The target is a DUF1801 domain-containing protein from Flavobacteriales: MHILHELILKIMPDAQLWFLDGKNNEGKIISNPNIGYGLLNLHYTGGKTKAFYQIGMSANTGGISLYIMGIKDKAYLAQTFARQLGKANVSGYCIHFKSLKDLNMTVLEEIIRFGSGPK

The starting design is a 73-residue minibinder: GRKIRRIYKKLRKLLKKAPNAGQKDIEMLDIFYKAFRKGYMGENVFLSMSKGYFSAIFDDPKDIKEFLRLVNQ

This is the structural model for those sequences.
């Protein structure tokens, strides 16, 4: 988590940070929070908008996940990067891996730069 | 599991009747649930992402209340 956080901030030094806490009804943290980076403007039907993050990061019992939310095409990550990324799983906008050591770090940086681009 | 499956089904129904939700929004919820089912997204992340992504989509107070009840579990 820490190394990946610093890598994201290196690529996105001016990014807005989001702390999406896993708090219960009493405000107590029940899991490690996920961290969001950057600003994506969601457009709902009927013209409403909502701010969200461009990139999310979380840890779970199976590893580390990145959520590349700024990608328009849900198949793009799998089609473009999955073969080159290393030992990782891709589902929609989510990249899941056990360790940064399993990844091609050049490809990972390309994915983060792509997800952080102008929207 | 079984808890998130129930929440997902109820959220999906709520989105289908929401005037501000389109097919792309339902599809996004399905994408989140698929990542959860595959083990790439934890239970708390599924809830927090669904809360953040859909929080402004509901106008009817009854729907807002139900949404918050579902995503704050």
């Amino acid at each position: 988590m820490h190394i990946l956080h610093e890598l994201i901030l290196k690529i996105m030094p001016d990014a807005q940070l989001w702390f999406l806490d896993g708090k219960n009804n009493e405000g107590k943290i029940i899991s490690n929070p996920n961290i969001g980076y950057g600003l994506l403007n969601l457009h709902y039907t009927g013209g409403k908008t909502k701010a969200f993050y461009q990139i999310g990061m979380s840890a779970n019992t199976g590893g580390i996940s990145l959520y590349i939310m700024g990608i328009k095409d849900k198949a793009y990550l799998a089609q473009t990067f999955a073969r080159q990324l290393g030992k990782a799983n891709v589902s929609g906008y989510c990249i899941h891996f056990k360790s940064l050591k399993d990844l091609n770090m050049t490809v990972l940086e390309e994915i983060i730069r792509f997800g952080s681009g102008p929207k | 599991g079984r808890k998130i499956r129930r929440i997902y089904k109820k959220l999906r129904k709520l989105l289908k009747k929401a005037p501000n939700a389109g097919q792309k929004d339902i599809e996004m919820l399905d994408i989140f649930y698929k990542a959860f089912r595959k083990g790439y997204m934890g239970e708390n992340v599924f809830l927090s992402m669904s809360k953040g992504y859909f929080s402004a989509i509901f106008d009817d107070p009854k729907d807002i209340k139900e949404f918050l009840r579902l995503v704050n579990q």

The site is mostly β-strand, with loops at its margins. The binder's second helix lies against target Met69, Lys74 and Tyr93, and its third helix crosses target Asn34, Tyr67 and Phe52. Between these helices, binder Tyr40 rests on target Asn89, Ser91 and His96, while the binder loops around Asn20 and Ala56 meet the target stretch from His43 to Lys50.

Structures and outcomes alike are computed rather than measured, with each binding change reflecting how a structure prediction model scores the interface. Every mutant is made from and compared with the reference, the best design so far.

## Mutant 1: N20Q

N20Q gives a far poorer predicted binder than the starting design. Binder Asn20 sits in a loop, making a main-chain hydrogen bond with target Thr45 and packing on target Lys48. Glutamine keeps the amide and adds just a methylene, yet the mutant cannot be placed reliably on the target. The loop may depend on asparagine's shorter reach or its backbone preferences.

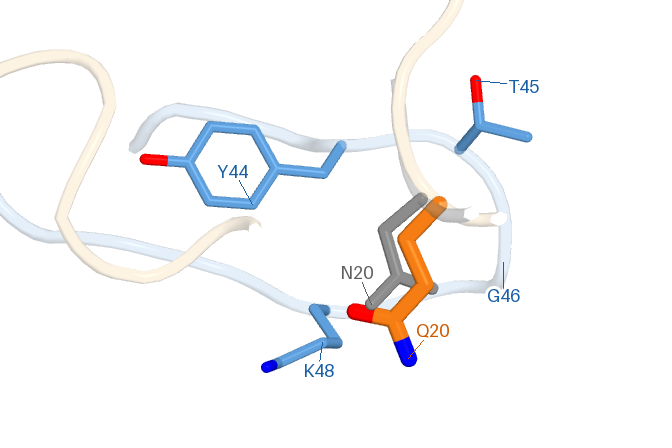
N20Q overlaid on the reference pose, with the old side chain gray, the new one orange, and target Tyr44, Thr45, Gly46 and Lys48 blue. These views use one predicted model apiece and draw its polar contacts as dashes; the text goes by what most predictions agree on, which may be fewer bonds.

## Mutant 2: Y40R/Y53L

With Y40R/Y53L, predicted affinity falls steeply. Binder Tyr40 normally adds a backbone hydrogen bond with target Ser65 to its packing, while binder Tyr53, in helix 3, covers target Leu42, Phe52 and Met69. The mutant docks differently, with Arg40 on target Leu17 and Leu53 grazing target Pro33. Losing two broad aromatic surfaces plausibly unseats it, though their shares cannot be separated.

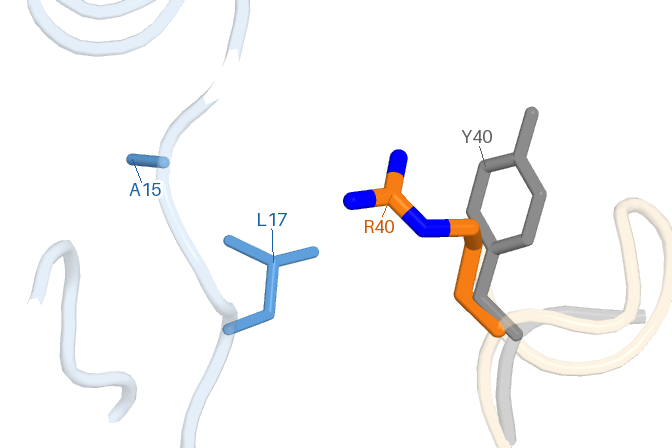
Y40R near target Ala15 and Leu17, with the previous binder overlaid on the new pose.

## Mutant 3: N20D/Y40R

N20D/Y40R is far inferior by the score. Charges replace both the binder amide beside target Lys48 and the binder ring against target His96, and no dependable pose emerges. An aspartate might be expected to pair with that lysine, but any such benefit fails to rescue this combination.

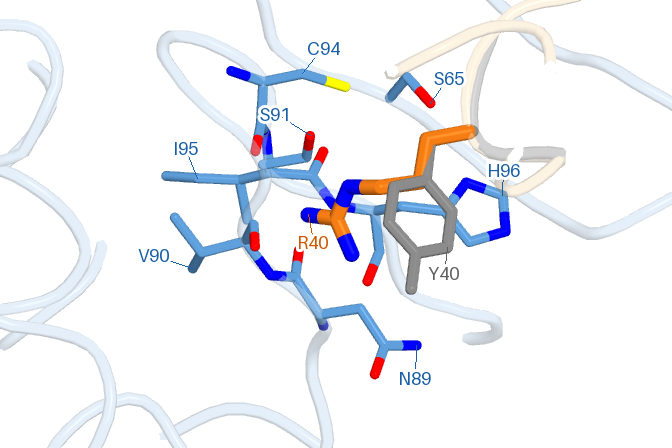
Y40R overlaid on the reference pose, near target Ser65, Asn89, Ser91 and His96.

## Mutant 4: A56Q

Predicted affinity falls sharply with A56Q. Binder Ala56, in the loop after helix 3, tucks against target Tyr44 and Lys50 and makes a backbone hydrogen bond to target Lys48. The mutant's placement is too uncertain to read contacts from, but a long polar side chain probably obstructs the close approach that a methyl allows.

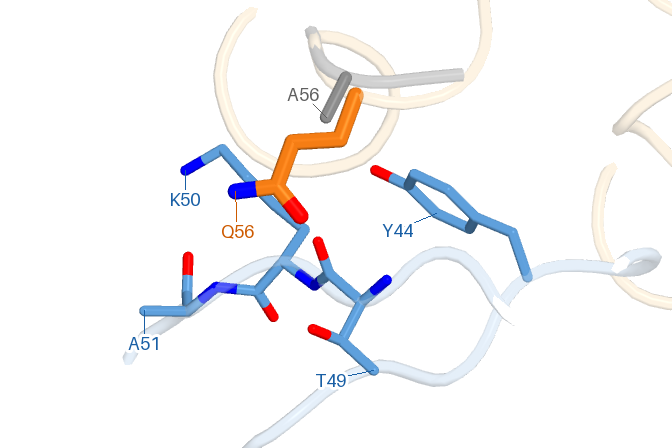
A56Q superimposed on the reference pose, with target Tyr44, Thr49, Lys50 and Ala51.

## Mutant 5: K24M/A56V

The K24M/A56V mutant is a much poorer predicted binder and has no trustworthy pose. Binder Lys24, in helix 2, hydrogen-bonds to the backbone of target His43, and methionine has no side-chain donor to replace it. Valine, branched next to the main chain, may also crowd target Tyr44. Either substitution could be responsible.

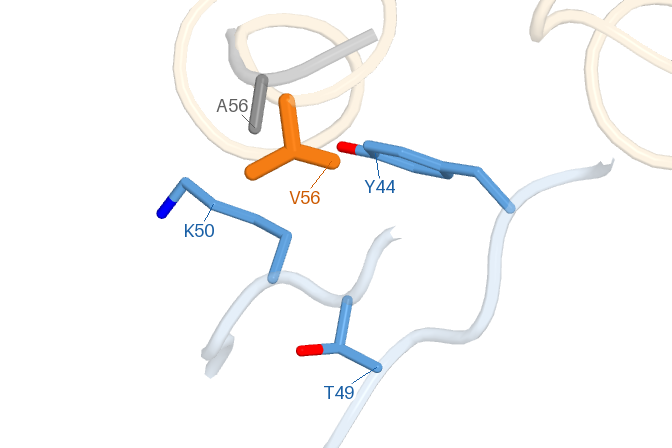
A56V overlaid on the reference pose beside target Tyr44, Thr49 and Lys50.

## Mutant 6: E27Q

E27Q brings a large fall in predicted affinity. Binder Glu27, in helix 2, only brushes target Lys74, yet neutralizing it leaves the docking unresolved. The contacts do not explain so large an effect, although longer-range attraction to the lysine could contribute.

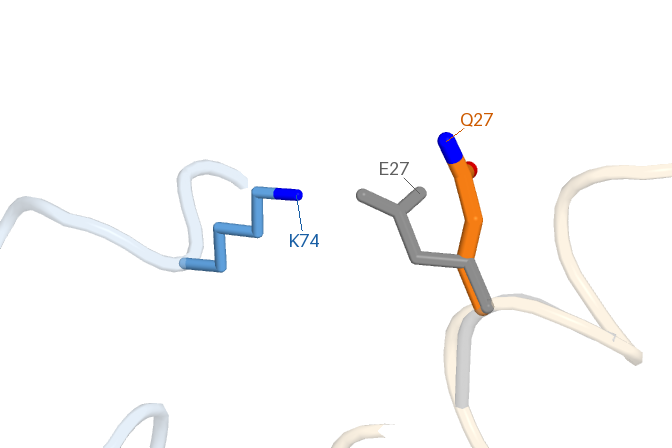
E27Q superimposed on the reference pose, with target Lys74.

## Mutant 7: V45T

V45T leaves predicted affinity essentially unchanged, so the starting design remains the reference. Binder Val45, in helix 3, packs on target Tyr67. Threonine has nearly the same shape, keeps that contact and adds a hydrogen bond to target Asn34, while binder Asp25 gains packing on target Tyr44. The new bond may only repay the cost of taking a hydroxyl out of water.

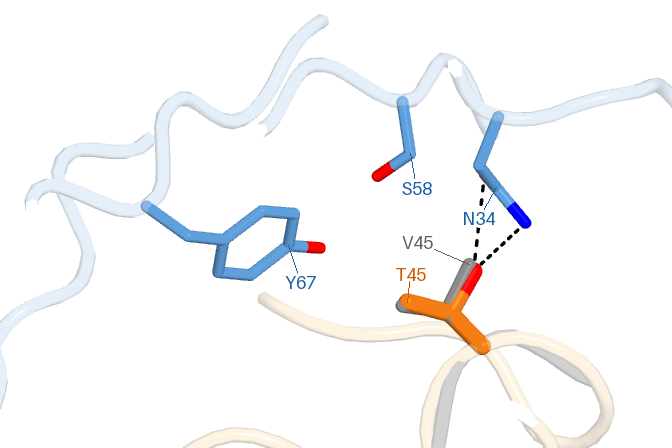
V45T with target Asn34, Ser58 and Tyr67.

## Mutant 8: M28Y/K34M

By the score, M28Y/K34M is greatly inferior. In helix 2, binder Met28 fits against target Met69 and Tyr93, whereas binder Lys34 scarcely reaches target Ser91. The mutant yields no convincing complex. A rigid ring may not fit where flexible methionine does, but the loss of the lysine could matter too.

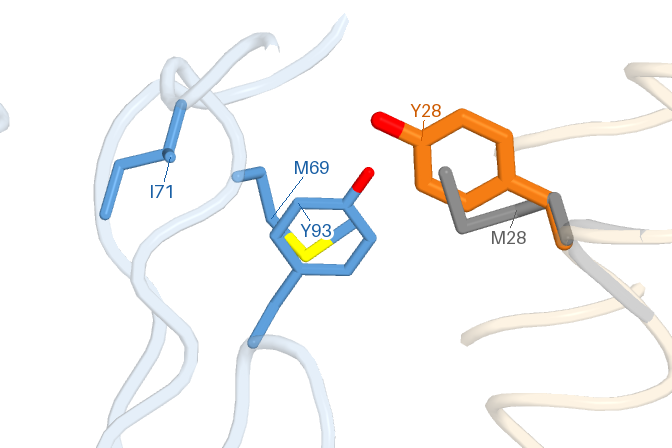
M28Y overlaid on the reference pose, among target Met69, Ile71 and Tyr93.

## Mutant 9: A35L

A35L gives a better predicted binder, which becomes the reference. Binder Ala35, in helix 2, hardly reaches target Ser91 and Cys94, while leucine packs on the cysteine, apparently filling spare room with nonpolar surface. Binder Tyr40 gains a backbone hydrogen bond to target Tyr67, and binder Asp25 packs on target Tyr44. The hydrogen bond from binder Ser48 to target Asn34 is lost.

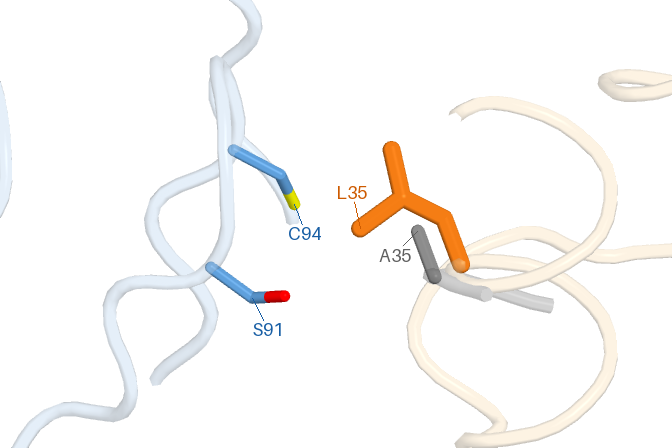
A35L beside target Ser91 and Cys94.

## Mutant 10: V45I/D59Q

When V45I/D59Q is added to the Leu35 reference, predicted affinity falls heavily. Isoleucine enlarges the side chain facing target Tyr67, and glutamine removes the charge with which binder Asp59, in a loop, forms a salt bridge to target Lys48. The resulting pose is unreliable, and this pair cannot distinguish crowding from lost attraction.

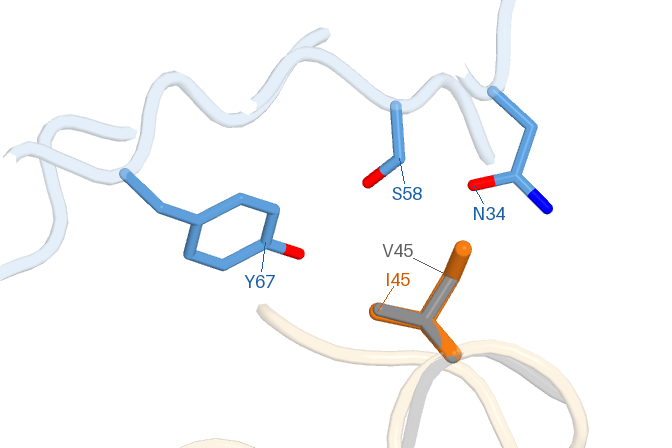
V45I superimposed on the reference pose, with target Asn34, Ser58 and Tyr67.

## Mutant 11: Q23K

Q23K scores about level with the reference and is not kept. Neither glutamine nor lysine at this helix 2 position makes a persistent target contact, which probably explains why the added charge is tolerated. Binder Val45 picks up packing on target Asn34, to no evident advantage.

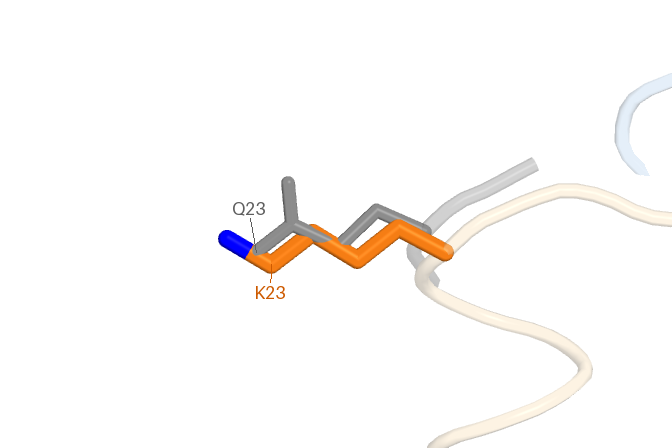
Q23K, with no target residue near enough to be drawn.

## Mutant 12: I31D/G52N

With I31D/G52N, predicted affinity rises, and both substitutions join Leu35 in the reference. Binder Ile31, in helix 2, packs on target Lys74 and Tyr93. Aspartate keeps the tyrosine contact and forms a salt bridge with the lysine. In helix 3, binder Gly52 only skims target Lys50 and Phe52, whereas asparagine makes a backbone hydrogen bond to the first and packs on the second.

Elsewhere, binder Asn44 gains a hydrogen bond to target Asp21, and binder Ser48 packs on target Leu20 and recovers its bond to target Asn34. Binder Phe32 and Met49 both leave target Met69. The gain could come from charge pairing, a closer fit of helix 3, or both.

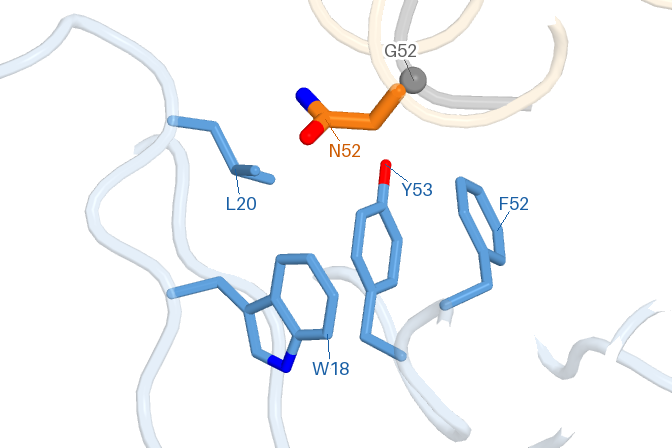
G52N with target Trp18, Leu20, Phe52 and Tyr53.

## Mutant 13: V45I

On its own, V45I is far inferior to the new reference by the score. Isoleucine retains valine's contact with target Tyr67 and spreads onto target Asn34 and Ser58. Binder Met49 returns to target Met69, but binder Ser48 loses its hold on target Leu20 and Asn34. Since valine-sized threonine is tolerated in the starting design, the extra bulk is the likely problem, disturbing the next turn of the helix.

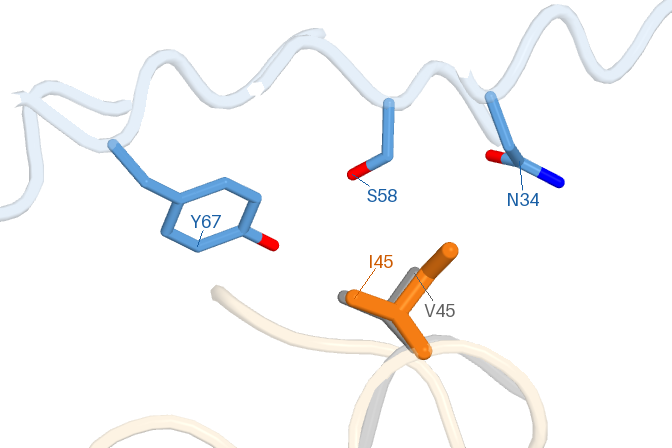
V45I against target Asn34, Ser58 and Tyr67.

## Mutant 14: D25Q/S55Y

D25Q/S55Y makes a poorer predicted binder. In this reference, binder Asp25 in helix 2 hydrogen-bonds to both the backbone and side chain of target Thr45. Glutamine keeps only the side-chain bond and packs on target Tyr44. At the end of helix 3, binder Tyr55 packs on target Lys50, which serine hardly reaches.

Binder Phe32 and Met49 regain target Met69, but binder Asn20 loses its contacts with target Gly46 and Lys48, and binder Lys24 its bond to target His43. The added packing seems not to compensate for this frayed polar network, whichever substitution disturbs it.

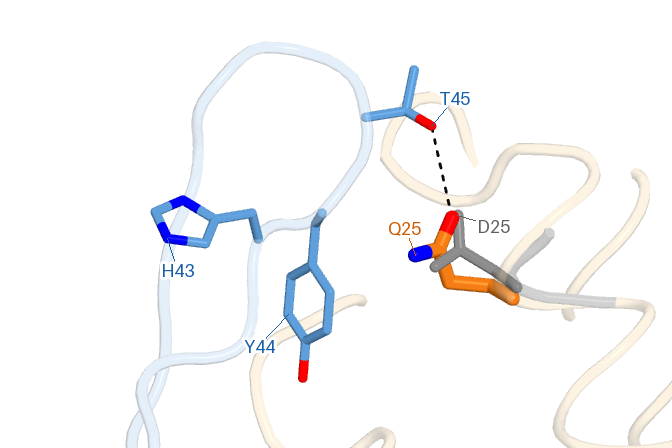
D25Q beside target His43, Tyr44 and Thr45.

## Mutant 15: D31N

Predicted affinity falls with D31N. Asparagine is about the size of binder Asp31 but neutral, so the salt bridge to target Lys74 disappears. Contact with target Tyr93 becomes marginal, and binder Lys38 loses a hydrogen bond to target Ser91, although binder Phe32 regains target Met69. This single substitution suggests that the negative charge is useful, without telling us what binder Asn52 contributes.

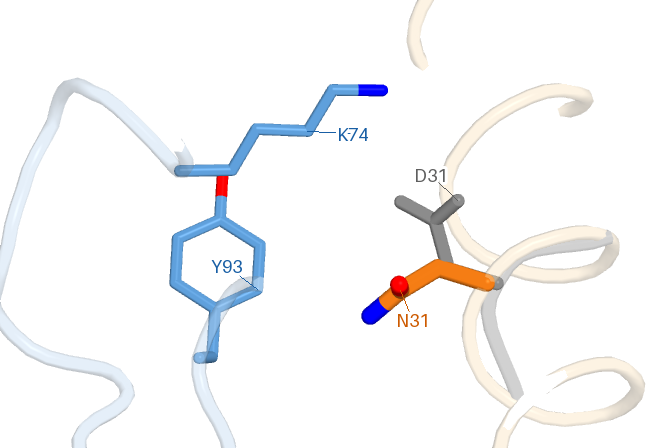
D31N with target Lys74 and Tyr93.

## Mutant 16: D31W/Y40L

D31W/Y40L is a much poorer predicted binder. Tryptophan trades the salt bridge to target Lys74 for packing on target Ser91, Gly92 and Tyr93. Binder Leu40 preserves the backbone hydrogen bonds to target Ser65 and Tyr67 and the packing on target Asn89 and His96, but no longer rests on target Ser91. Binder Ser48 also slips off target Leu20. The lost charge probably contributes, as in D31N, and the missing tyrosine ring may add to the cost.

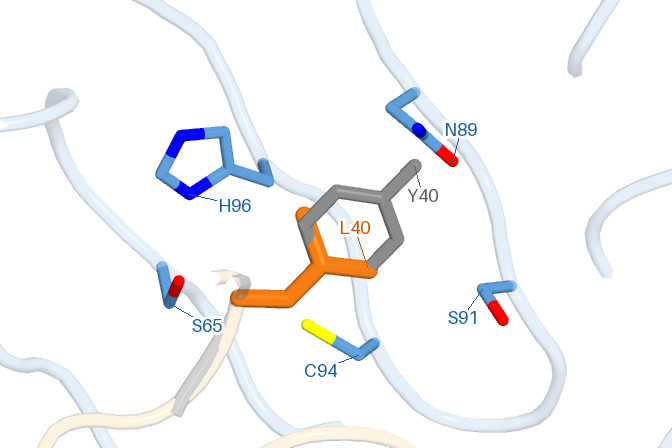
Y40L with target Ser65, Asn89, Ser91, Cys94 and His96.

## The final design and what the target wants

The best design is mutant 12, which carries I31D/A35L/G52N and is a far better predicted binder than the start, with a confidently modelled interface: GRKIRRIYKKLRKLLKKAPNAGQKDIEMLDDFYKLFRKGYMGENVFLSMSKNYFSAIFDDPKDIKEFLRLVNQ

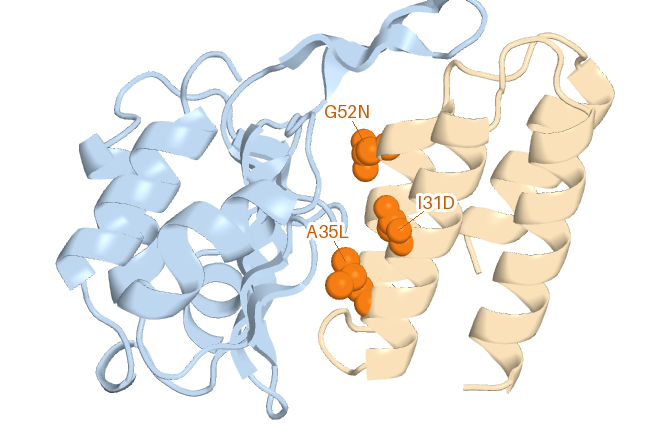
The final complex, with the target pale blue, the binder pale orange and the I31D/A35L/G52N side chains as orange spheres.

Along helix 2, the predictions favor a binder with a medium-sized hydrophobic residue, Leu35, against target Tyr67, Tyr93 and Cys94, and a carboxylate, Asp31, opposite target Lys74. They also favor keeping binder Glu27 acidic, despite its slight contact. In helix 3, position 45 is best kept to the size of valine or threonine over target Tyr67, and binder Asn52 sits against target Phe52, though it is never tested alone.

Along target His43 to Lys50, the predictions favor a close, hydrogen-bonded approach, with the short side chains of binder Asn20 and Ala56. Evidence from paired substitutions, which is less specific, supports keeping binder Lys24, Asp25 and Asp59 as polar partners there, along with flexible Met28 and aromatic Tyr40 and Tyr53 elsewhere on the binder.

The changes to avoid are extra bulk at binder positions 20, 45 and 56, neutralizing positions 27 or 31, and giving up polar contacts for more packing. In these models, a larger side chain can touch more of the target and still lower predicted affinity.